# Designing a nanobody against ribosomal protein uL22

A threonine at the start of a short helical stretch, with a glutamate beside it, marks the spot where the starting nanobody's CDR1 and CDR2 converge on the target. That target is uL22, a protein of the bacterial large ribosomal subunit. Nothing here has been made or measured: all structures and binding outcomes are computed.

Target: MIKQAIAYQKFIRSTPRKLRLVADMVRMLPIPQALTQLEVSRTESAKHIRKVFLQAIANAKVIGLQTESLSTKALIIEEGTTLKRFRAVSRGRAHGILKHTGHIKLILEGNDQPKISSETTVKKGK

Starting nanobody: DVQLQASGGGSVQAGGSLRLSCVASQNTIKNYLVGWYRQVPGSQRERVALILADFIDYAGSVEGRFTISRDNAKNSIYLQMNNLKPEDSAVYYCRAIYSGSYWGQGTQVTVSS

The two are predicted to dock like this:
């Protein structure tokens, strides 16, 4: 049976624009390639998205999805709350820092039954 | 592309142990989805064990008896098979998945009762 595993991490301290650039790079890739690209990118956005991939794979394992059947169904970056620090007039504190956040939602799809692997039976002559 | 060379098969008495090795060449298999399948004549290949990143997935029939591992420095994966049973007799194949799927040669494992 085909099922979905979801990982959704909110309030990531990376801008939605930076997160979307990384997500666009990996959204259409097979998961092994996506993990490779995220690892070699070395940006904070890539680290966050890689963690979401690992969480989604863990969630997929918990519900019994076969690892070889996993594929990315959706990788969505949502705009999170802008974190503001305001000077409280009665407290005398002042902070003028805007911290943009994003949310990362990853949906993996997979099968909970052993899959007959698609394979090439042709032997390579090297 | 990647080429895979499997080895380590053989004959063993029930309850014994074997260690299968699979060495990759042409490309590193770090971050690939890699593992072992087995095939009994007349049947399709079935998954035995797979590893992706730190996640390992075993067939129920081998869980607790078999251990898959990866050595990225040697570009290799291994299958330690303990407490072997006659039902484990099969041709074992290593597989690596990245954008496509790559198979090694089969190595015969025979477990006599």
């Amino acid at each position: 049976m085909i099922k979905q595993a979801i990982a959704y991490q909110k309030f990531i301290r990376s801008t939605p624009r930076k997160l979307r650039l990384v997500a666009d790079m990996v959204r259409m890739l097979p998961i092994p390639q996506a993990l490779t690209q995220l690892e070699v990118s070395r940006t904070e956005s890539a680290k966050h998205i890689r963690k979401v991939f690992l969480q989604a794979i863990a969630n997929a394992k918990v519900i019994g999805l076969q690892t070889e059947s996993l594929s990315t169904k959706a990788l969505i970056i949502e705009e999170g709350t802008t974190l503001k620090r305001f000077r409280a007039v009665s407290r005398g504190r002042a902070h003028g820092i805007l911290k943009h956040t994003g949310h990362i939602k990853l949906i993996l799809e997979g099968n909970d039954q052993p899959k007959i692997s698609s394979e090439t039976t042709v032997k390579k002559g090297k | 592309d990647v080429q895979l060379q499997a080895s380590g098969g053989g004959s063993v008495q029930a309850g014994g142990s074997l260690r299968l090795s699979c060495v990759a060449s042409q490309n590193t298999i770090k971050n690939y989805l890699v593992g072992w399948y087995r095939q009994v004549p007349g049947s399709q290949r079935e998954r035995v064990a797979l590893i992706l990143a730190d996640f390992i997935d075993y067939a129920g029939s081998v869980e607790g008896r078999f251990t898959i591992s990866r050595d990225n420095a040697k570009n290799s994966i291994y299958l330690q098979m303990n407490n072997l049973k006659p039902e484990d007799s099969a041709v074992y194949y290593c597989r690596a998945i990245y954008s496509g799927s790559y198979w090694g040669q089969g190595t015969q494992v025979t477990v006599s009762s």

Numbering runs sequentially along each chain rather than by an antibody scheme, and residues belong to the nanobody unless marked as the target's. Each design mutates the incumbent, the best design so far, and is compared with it.

Design 1. L52→K/D57→E — predicted effect: strongly unfavorable for binding. In the incumbent's CDR2, L52 rests against target L35, I57 and T67, while D57 hydrogen-bonds to target T67, including its backbone. The variant has no reliable pose. Lysine probably suits that largely nonpolar patch poorly, and glutamate may overreach the hydrogen-bonding position.

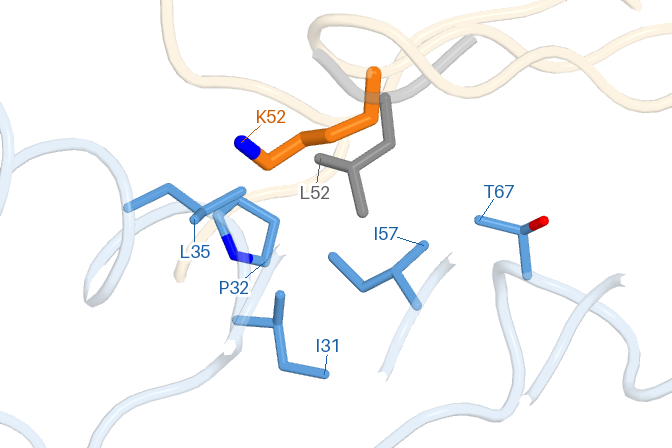
L52→K on the incumbent's pose near target L35, I57 and T67, with the old side chain gray, the new one orange and target residues blue. Dashes in these pictures mark polar contacts in a single prediction; the text goes by what most predictions agree on, which may be fewer bonds.

Design 2. The modeled complex suggests that L33→K/R95→H, versus the incumbent, greatly loosens binding. L33 in CDR1 lies against target T67 and E68, and R95 in CDR3 only grazes target S117. No convincing arrangement emerges for the variant. Lysine might have paired with the glutamate, but a nearby opposite charge does not guarantee a salt bridge.

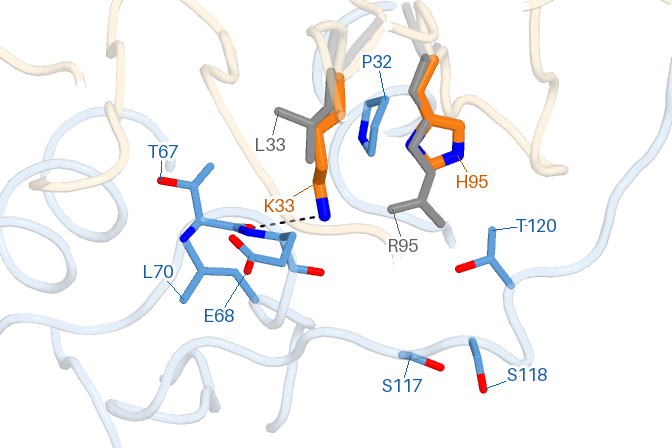
L33→K/R95→H with target T67, E68 and S117.

Design 3. After I56→L/Y98→I, the predicted affinity is lower. Position 56 keeps its hydrogen bond to target K61, which uses the nanobody's backbone. Y98 in CDR3 spans target P32, Q33 and T36, whereas the shorter isoleucine misses T36. That lost coverage may outweigh a new hydrogen bond from framework Y37 to target E68.

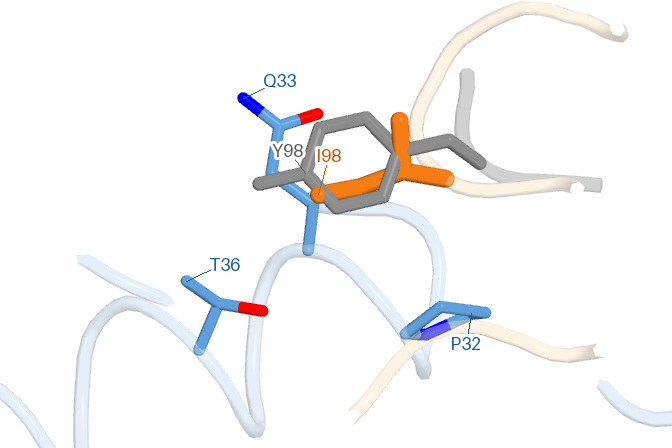
Y98→I with target P32, Q33 and T36.

Design 4. L33→Q/S99→Q — predicted effect: strongly unfavorable for binding. The complex cannot be modeled with confidence. S99 in CDR3 merely brushes target P30 and Q33, so the likelier cause is replacing the leucine against target T67 and E68 with a polar side chain.

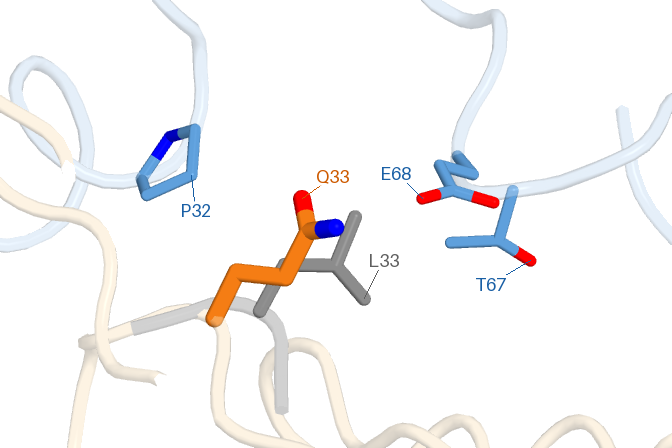
L33→Q with target P32, T67 and E68.

Design 5. Modeling suggests that L50→W/L52→Q loosens binding considerably. These CDR2 leucines contact target E68 and the patch around target L35 and I57, respectively, and no dependable pose remains without them. Tryptophan may crowd the interface, while glutamine brings an amide to a mostly hydrocarbon surface.

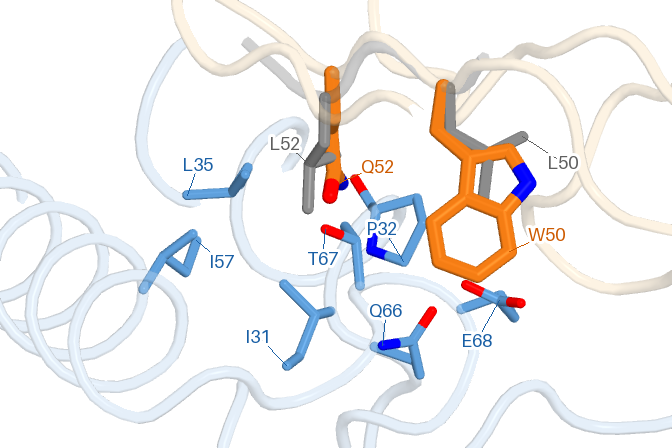
L50→W/L52→Q on the incumbent's pose near target L35, I57, T67 and E68.

Design 6. After F55→L/Y98→K, the computed affinity is lower. F55 in CDR2 covers target L54, I57 and A58; leucine gives up A58, and K98 touches only target Q33. K30 and N31 lose their bonds to target E39, and D57 its bond to the backbone of target T67. Gains elsewhere, including hydrogen bonds to target T36 and E68, apparently fail to compensate.

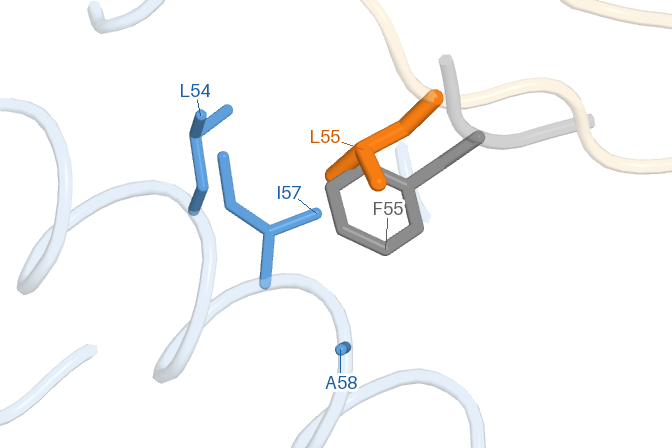
F55→L with target L54, I57 and A58.

Design 7. K30→S/N31→R — predicted effect: unfavorable for binding. Both original CDR1 residues engage target E39, K30 through a salt bridge and N31 through a hydrogen bond. Serine makes no lasting contact, and arginine keeps only the packing against target T36. Shifting the positive charge by one position leaves the glutamate without either partner, a plausible reason for the decline.

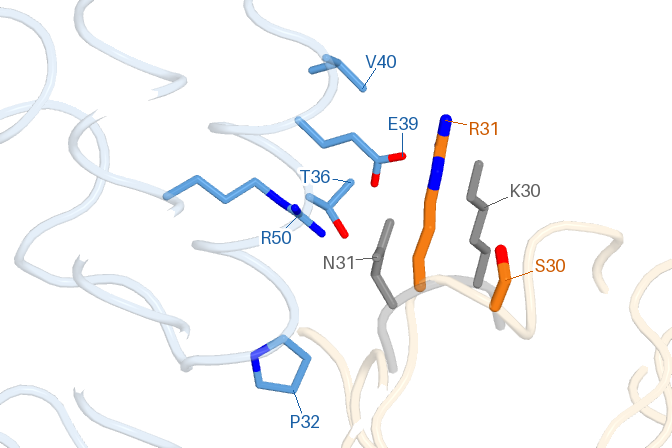
K30→S/N31→R with target T36, E39 and R50.

Design 8. The model suggests that K30→P/I97→P greatly loosens binding, and it offers no trustworthy pose. Proline cannot replace the salt bridge from K30 to target E39. I97 hardly touches target P32, but prolines restrict the backbone and could distort both CDR1 and CDR3.

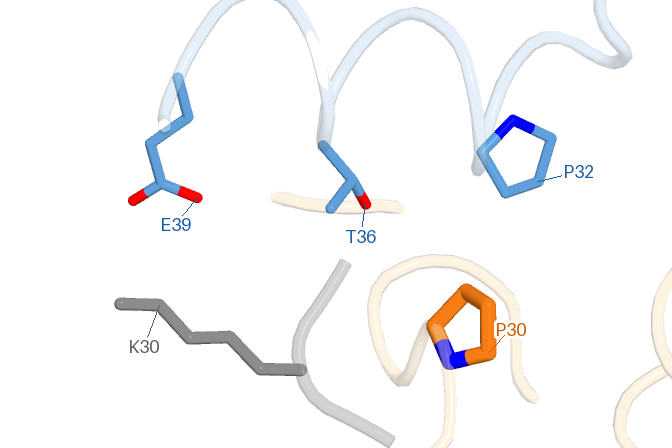
K30→P on the incumbent's pose near target P32, T36 and E39.

Design 9. After L50→Y/Y98→K, the predicted affinity is much lower, and the placement is uncertain. Lysine again replaces the ring lying over target P32, Q33 and T36. Design 6 retains a pose with that same mutation, so the added bulk at position 50, beside target E68, may contribute.

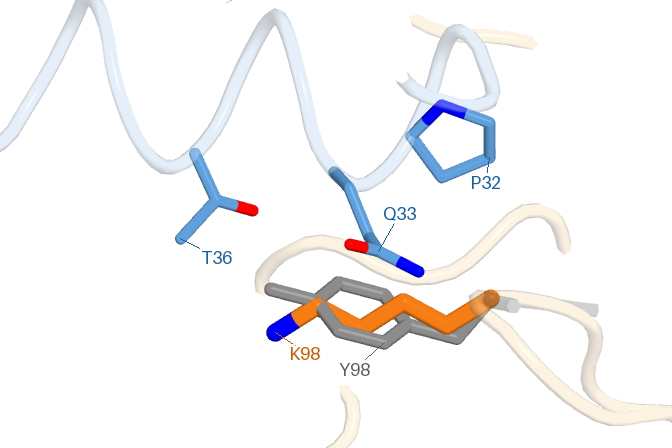
Y98→K on the incumbent's pose near target P32, Q33 and T36.

Design 10. A53→V/F55→M — predicted effect: strongly favorable for binding. In CDR2, valine packs against target L54, which alanine only skims. As the pose shifts, methionine leaves target L54 and A58, keeps I57, and reaches A60, K61, L65, T67 and L70. Its flexible, nonpolar chain plausibly fits this pocket better than a rigid ring.

Meanwhile, Y37 hydrogen-bonds to target E68, R95 forms a salt bridge with it, and D57 gains packing on target T67 as L52 loses it. Neither mutation can be credited alone. Both carry forward in the new incumbent.

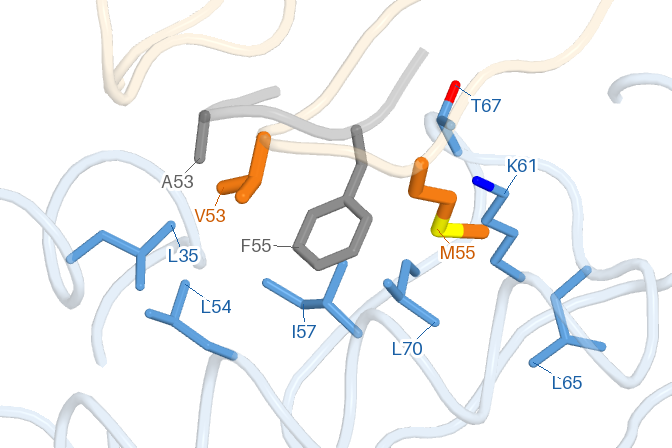
A53→V/F55→M with target L54, I57, K61, L65, T67 and L70.

Design 11. The prediction is that D57→L/Y98→L, versus the new incumbent, loosens binding sharply. No credible pose is found. Leucine's side chain cannot supply the hydrogen bonds that D57 makes to target T67, and it offers less surface than tyrosine to target P32, Q33 and T36.

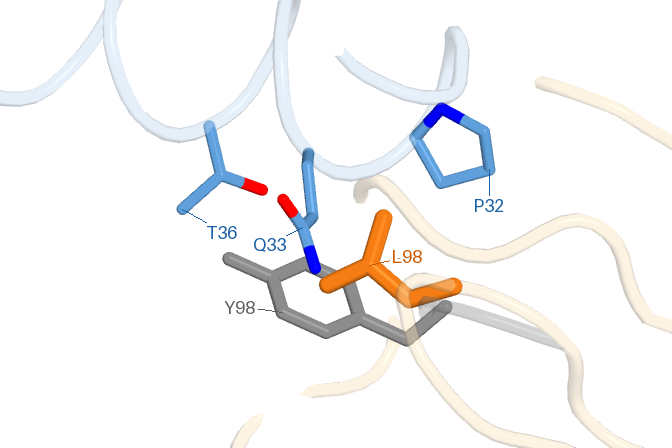
Y98→L on the incumbent's pose near target P32, Q33 and T36.

Design 12. After D57→E/S99→Y, the modeled affinity is much lower. Glutamate still hydrogen-bonds to target T67 but loses the bond to its backbone, and packs against target K61 instead of Q66 and T67. M55 loses target A60 and K61, and L50 loses target E68. Y99 gains packing on target P30 and framework R47 a salt bridge with target E68, yet one extra methylene at position 57 may be enough to unsettle CDR2.

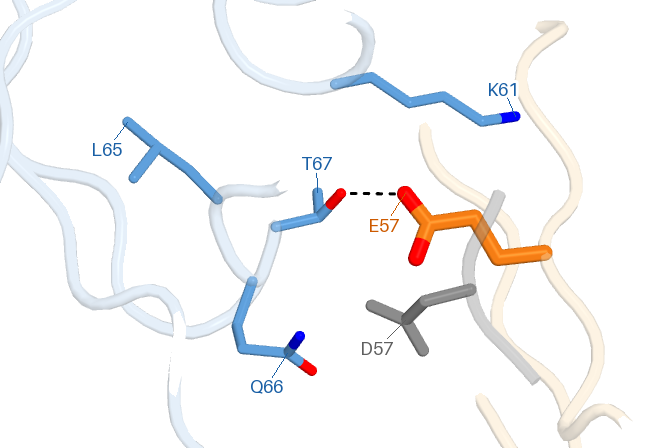
D57→E with target K61, Q66 and T67.

Design 13. D57→Q/S99→E — predicted effect: strongly unfavorable for binding. The variant has no well-defined pose. S99 has little contact to lose, so suspicion falls on glutamine, which, like glutamate, may be too long to reproduce the aspartate's bonds to target T67.

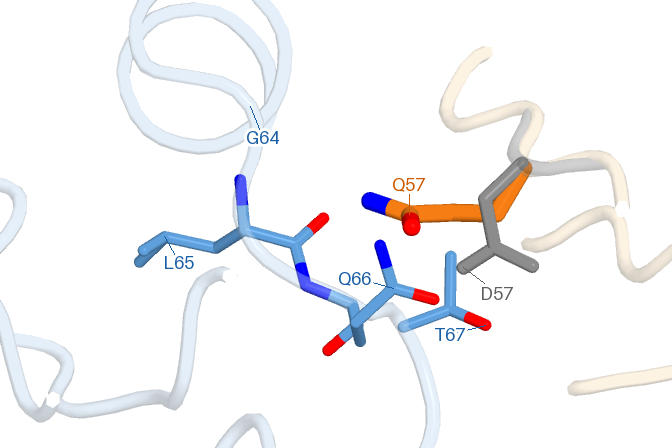
D57→Q on the incumbent's pose near target Q66 and T67.

Design 14. Modeling suggests that L33→F/Y98→K greatly loosens binding, leaving the nanobody's position unresolved. Phenylalanine is nonpolar like L33 but may be too large against target T67. Its effect cannot be separated from losing the tyrosine over target P32, Q33 and T36.

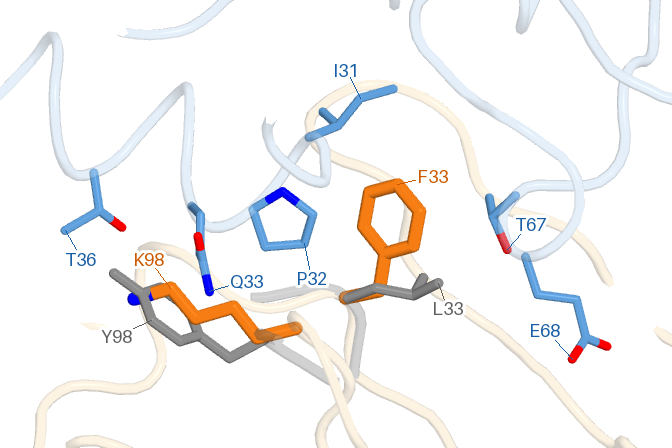
L33→F/Y98→K on the incumbent's pose near target P32, Q33, T36, T67 and E68.

Design 15. After L50→N/S99→D, the predicted affinity is higher. Asparagine gives up the leucine's packing on target E68 and only brushes that residue and target T67, while D99 just grazes target Q33. The pose shifts, bringing V53 against target I57 but also K30 near the like-charged target R50. The mutated residues' own contacts do not explain the gain. This design becomes the incumbent, keeping both mutations.

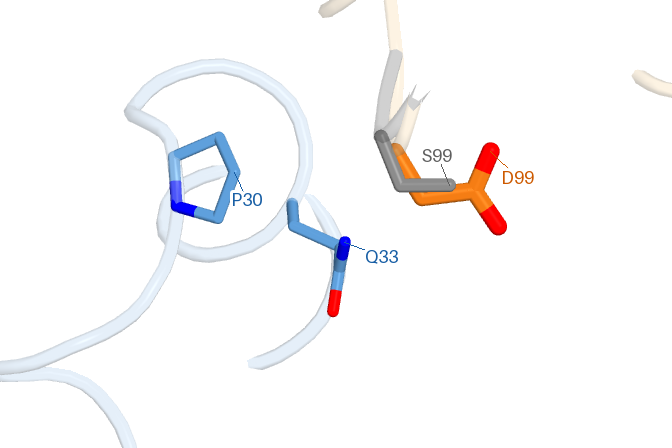
S99→D with target P30 and Q33.

Design 16. N31→D/R95→H — predicted effect: unfavorable for binding. N31 now packs on target L35 and hydrogen-bonds to both target E39 and R50. Aspartate keeps the packing and forms a salt bridge with the arginine, but sits close to the negative glutamate; a neutral amide probably suits this mixed pair better. Histidine also drops the salt bridge from R95 to target E68, and K30 and V53 lose packing on target E39 and I57, respectively.

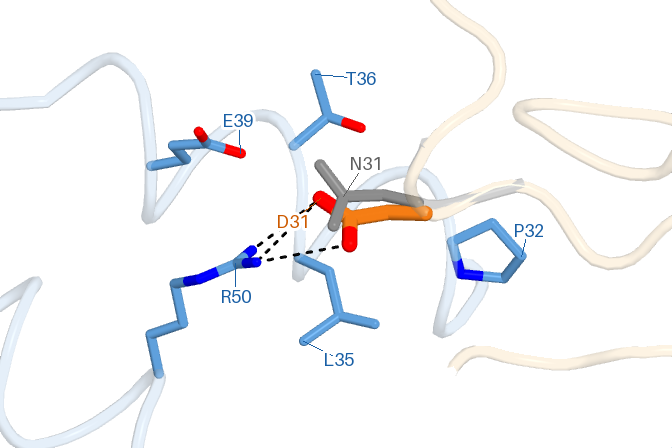
N31→D with target L35, E39 and R50.

Design 17. The modeled complex suggests that Y32→H/I97→L loosens binding substantially. Both original residues barely reach the target. H32 packs on target P32 and L33 gains target E68, but L97 has no steady contact and Y98 loses target P32, Q33 and T36 altogether. Y32 or I97 may therefore help hold Y98 in place.

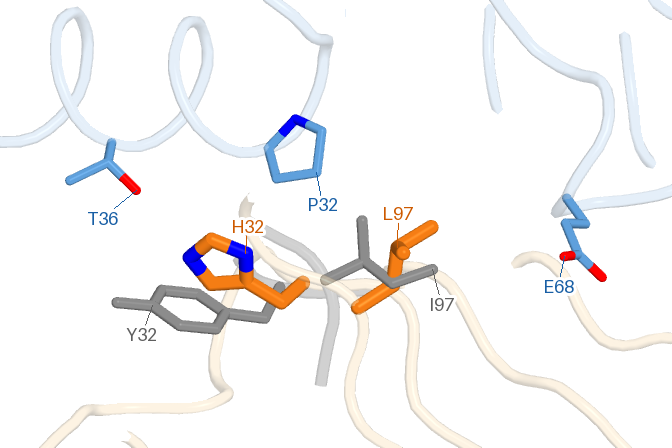
Y32→H/I97→L with target P32, T36 and E68.

Design 18. After K30→V/Y32→Q, the computed affinity is much lower. Valine removes the like-charge encounter with target R50, but also the salt bridge and packing with target E39, which seems a poor trade. Q32 only skims target P32, and V53 loses target I57, although L33 gains target E68.

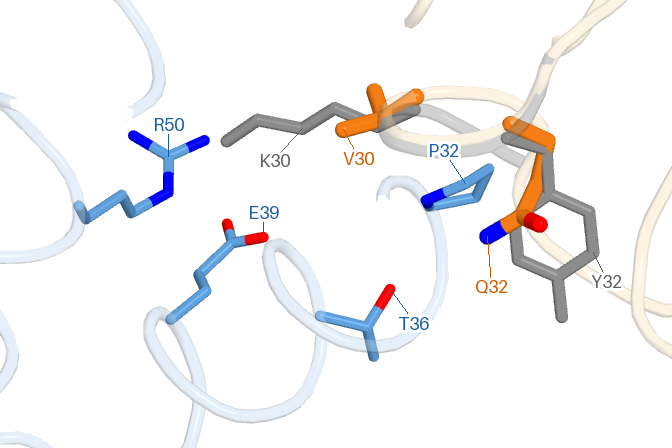
K30→V/Y32→Q with target P32, E39 and R50.

Design 19. Y32→R/D99→H — predicted effect: strongly unfavorable for binding. No reliable pose results. Y32 only grazes target P32 and T36, and D99 target Q33, so direct contacts explain little. A structural role for Y32 would fit all the replacements tried there.

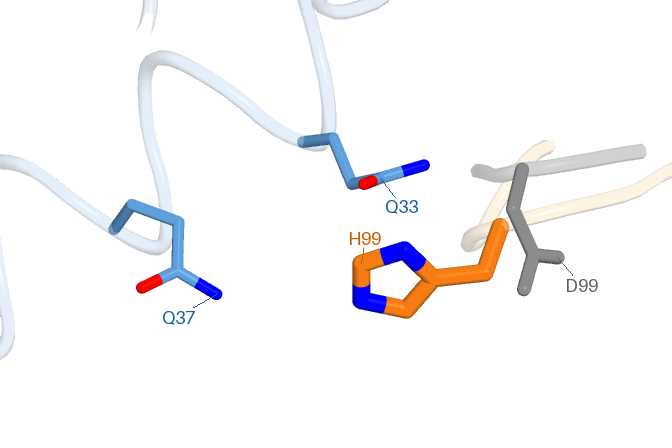
D99→H on the incumbent's pose near target Q33 and Q37.

The best design overall is design 15, which carries L50→N/A53→V/F55→M/S99→D. Its interface is modeled with confidence, and it is predicted to bind far better than the starting nanobody.

Final nanobody: DVQLQASGGGSVQAGGSLRLSCVASQNTIKNYLVGWYRQVPGSQRERVANILVDMIDYAGSVEGRFTISRDNAKNSIYLQMNNLKPEDSAVYYCRAIYDGSYWGQGTQVTVSS

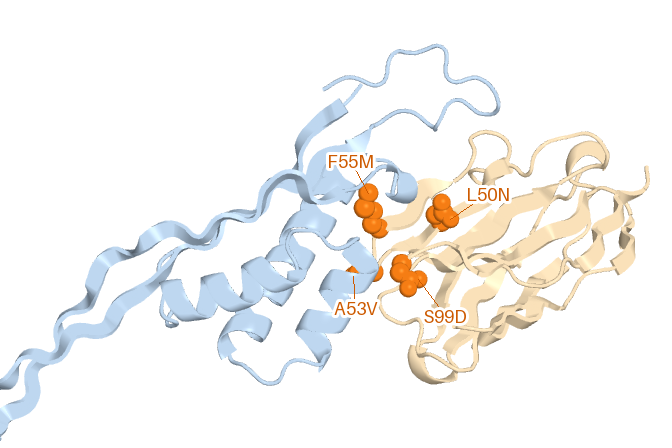
The final complex, with the target pale blue, the nanobody pale orange and side chains that differ from the start as orange spheres.

Because every design changes two positions, the preferences of individual residues are inferences. The predictions favor a flexible nonpolar side chain, M55, in the pocket formed by target I57, A60, K61, L65, T67 and L70, with the compact V53 against target L54 and I57. Around target T67 they favor leucines at positions 33 and 52 and the short, hydrogen-bonding D57. Target E39 is best served by the positive K30 and the neutral N31, target E68 by R95 and Y37, and target P32, Q33 and T36 by the broad ring of Y98.

The predictions also favor N50 and D99 as a pair, though neither makes much contact. They argue against large aromatics at position 50, polar replacements for L33 or L52, a longer or nonpolar side chain at 57, and giving up K30 or Y98. They likewise discourage replacing Y32, which may support the interface while hardly touching the target.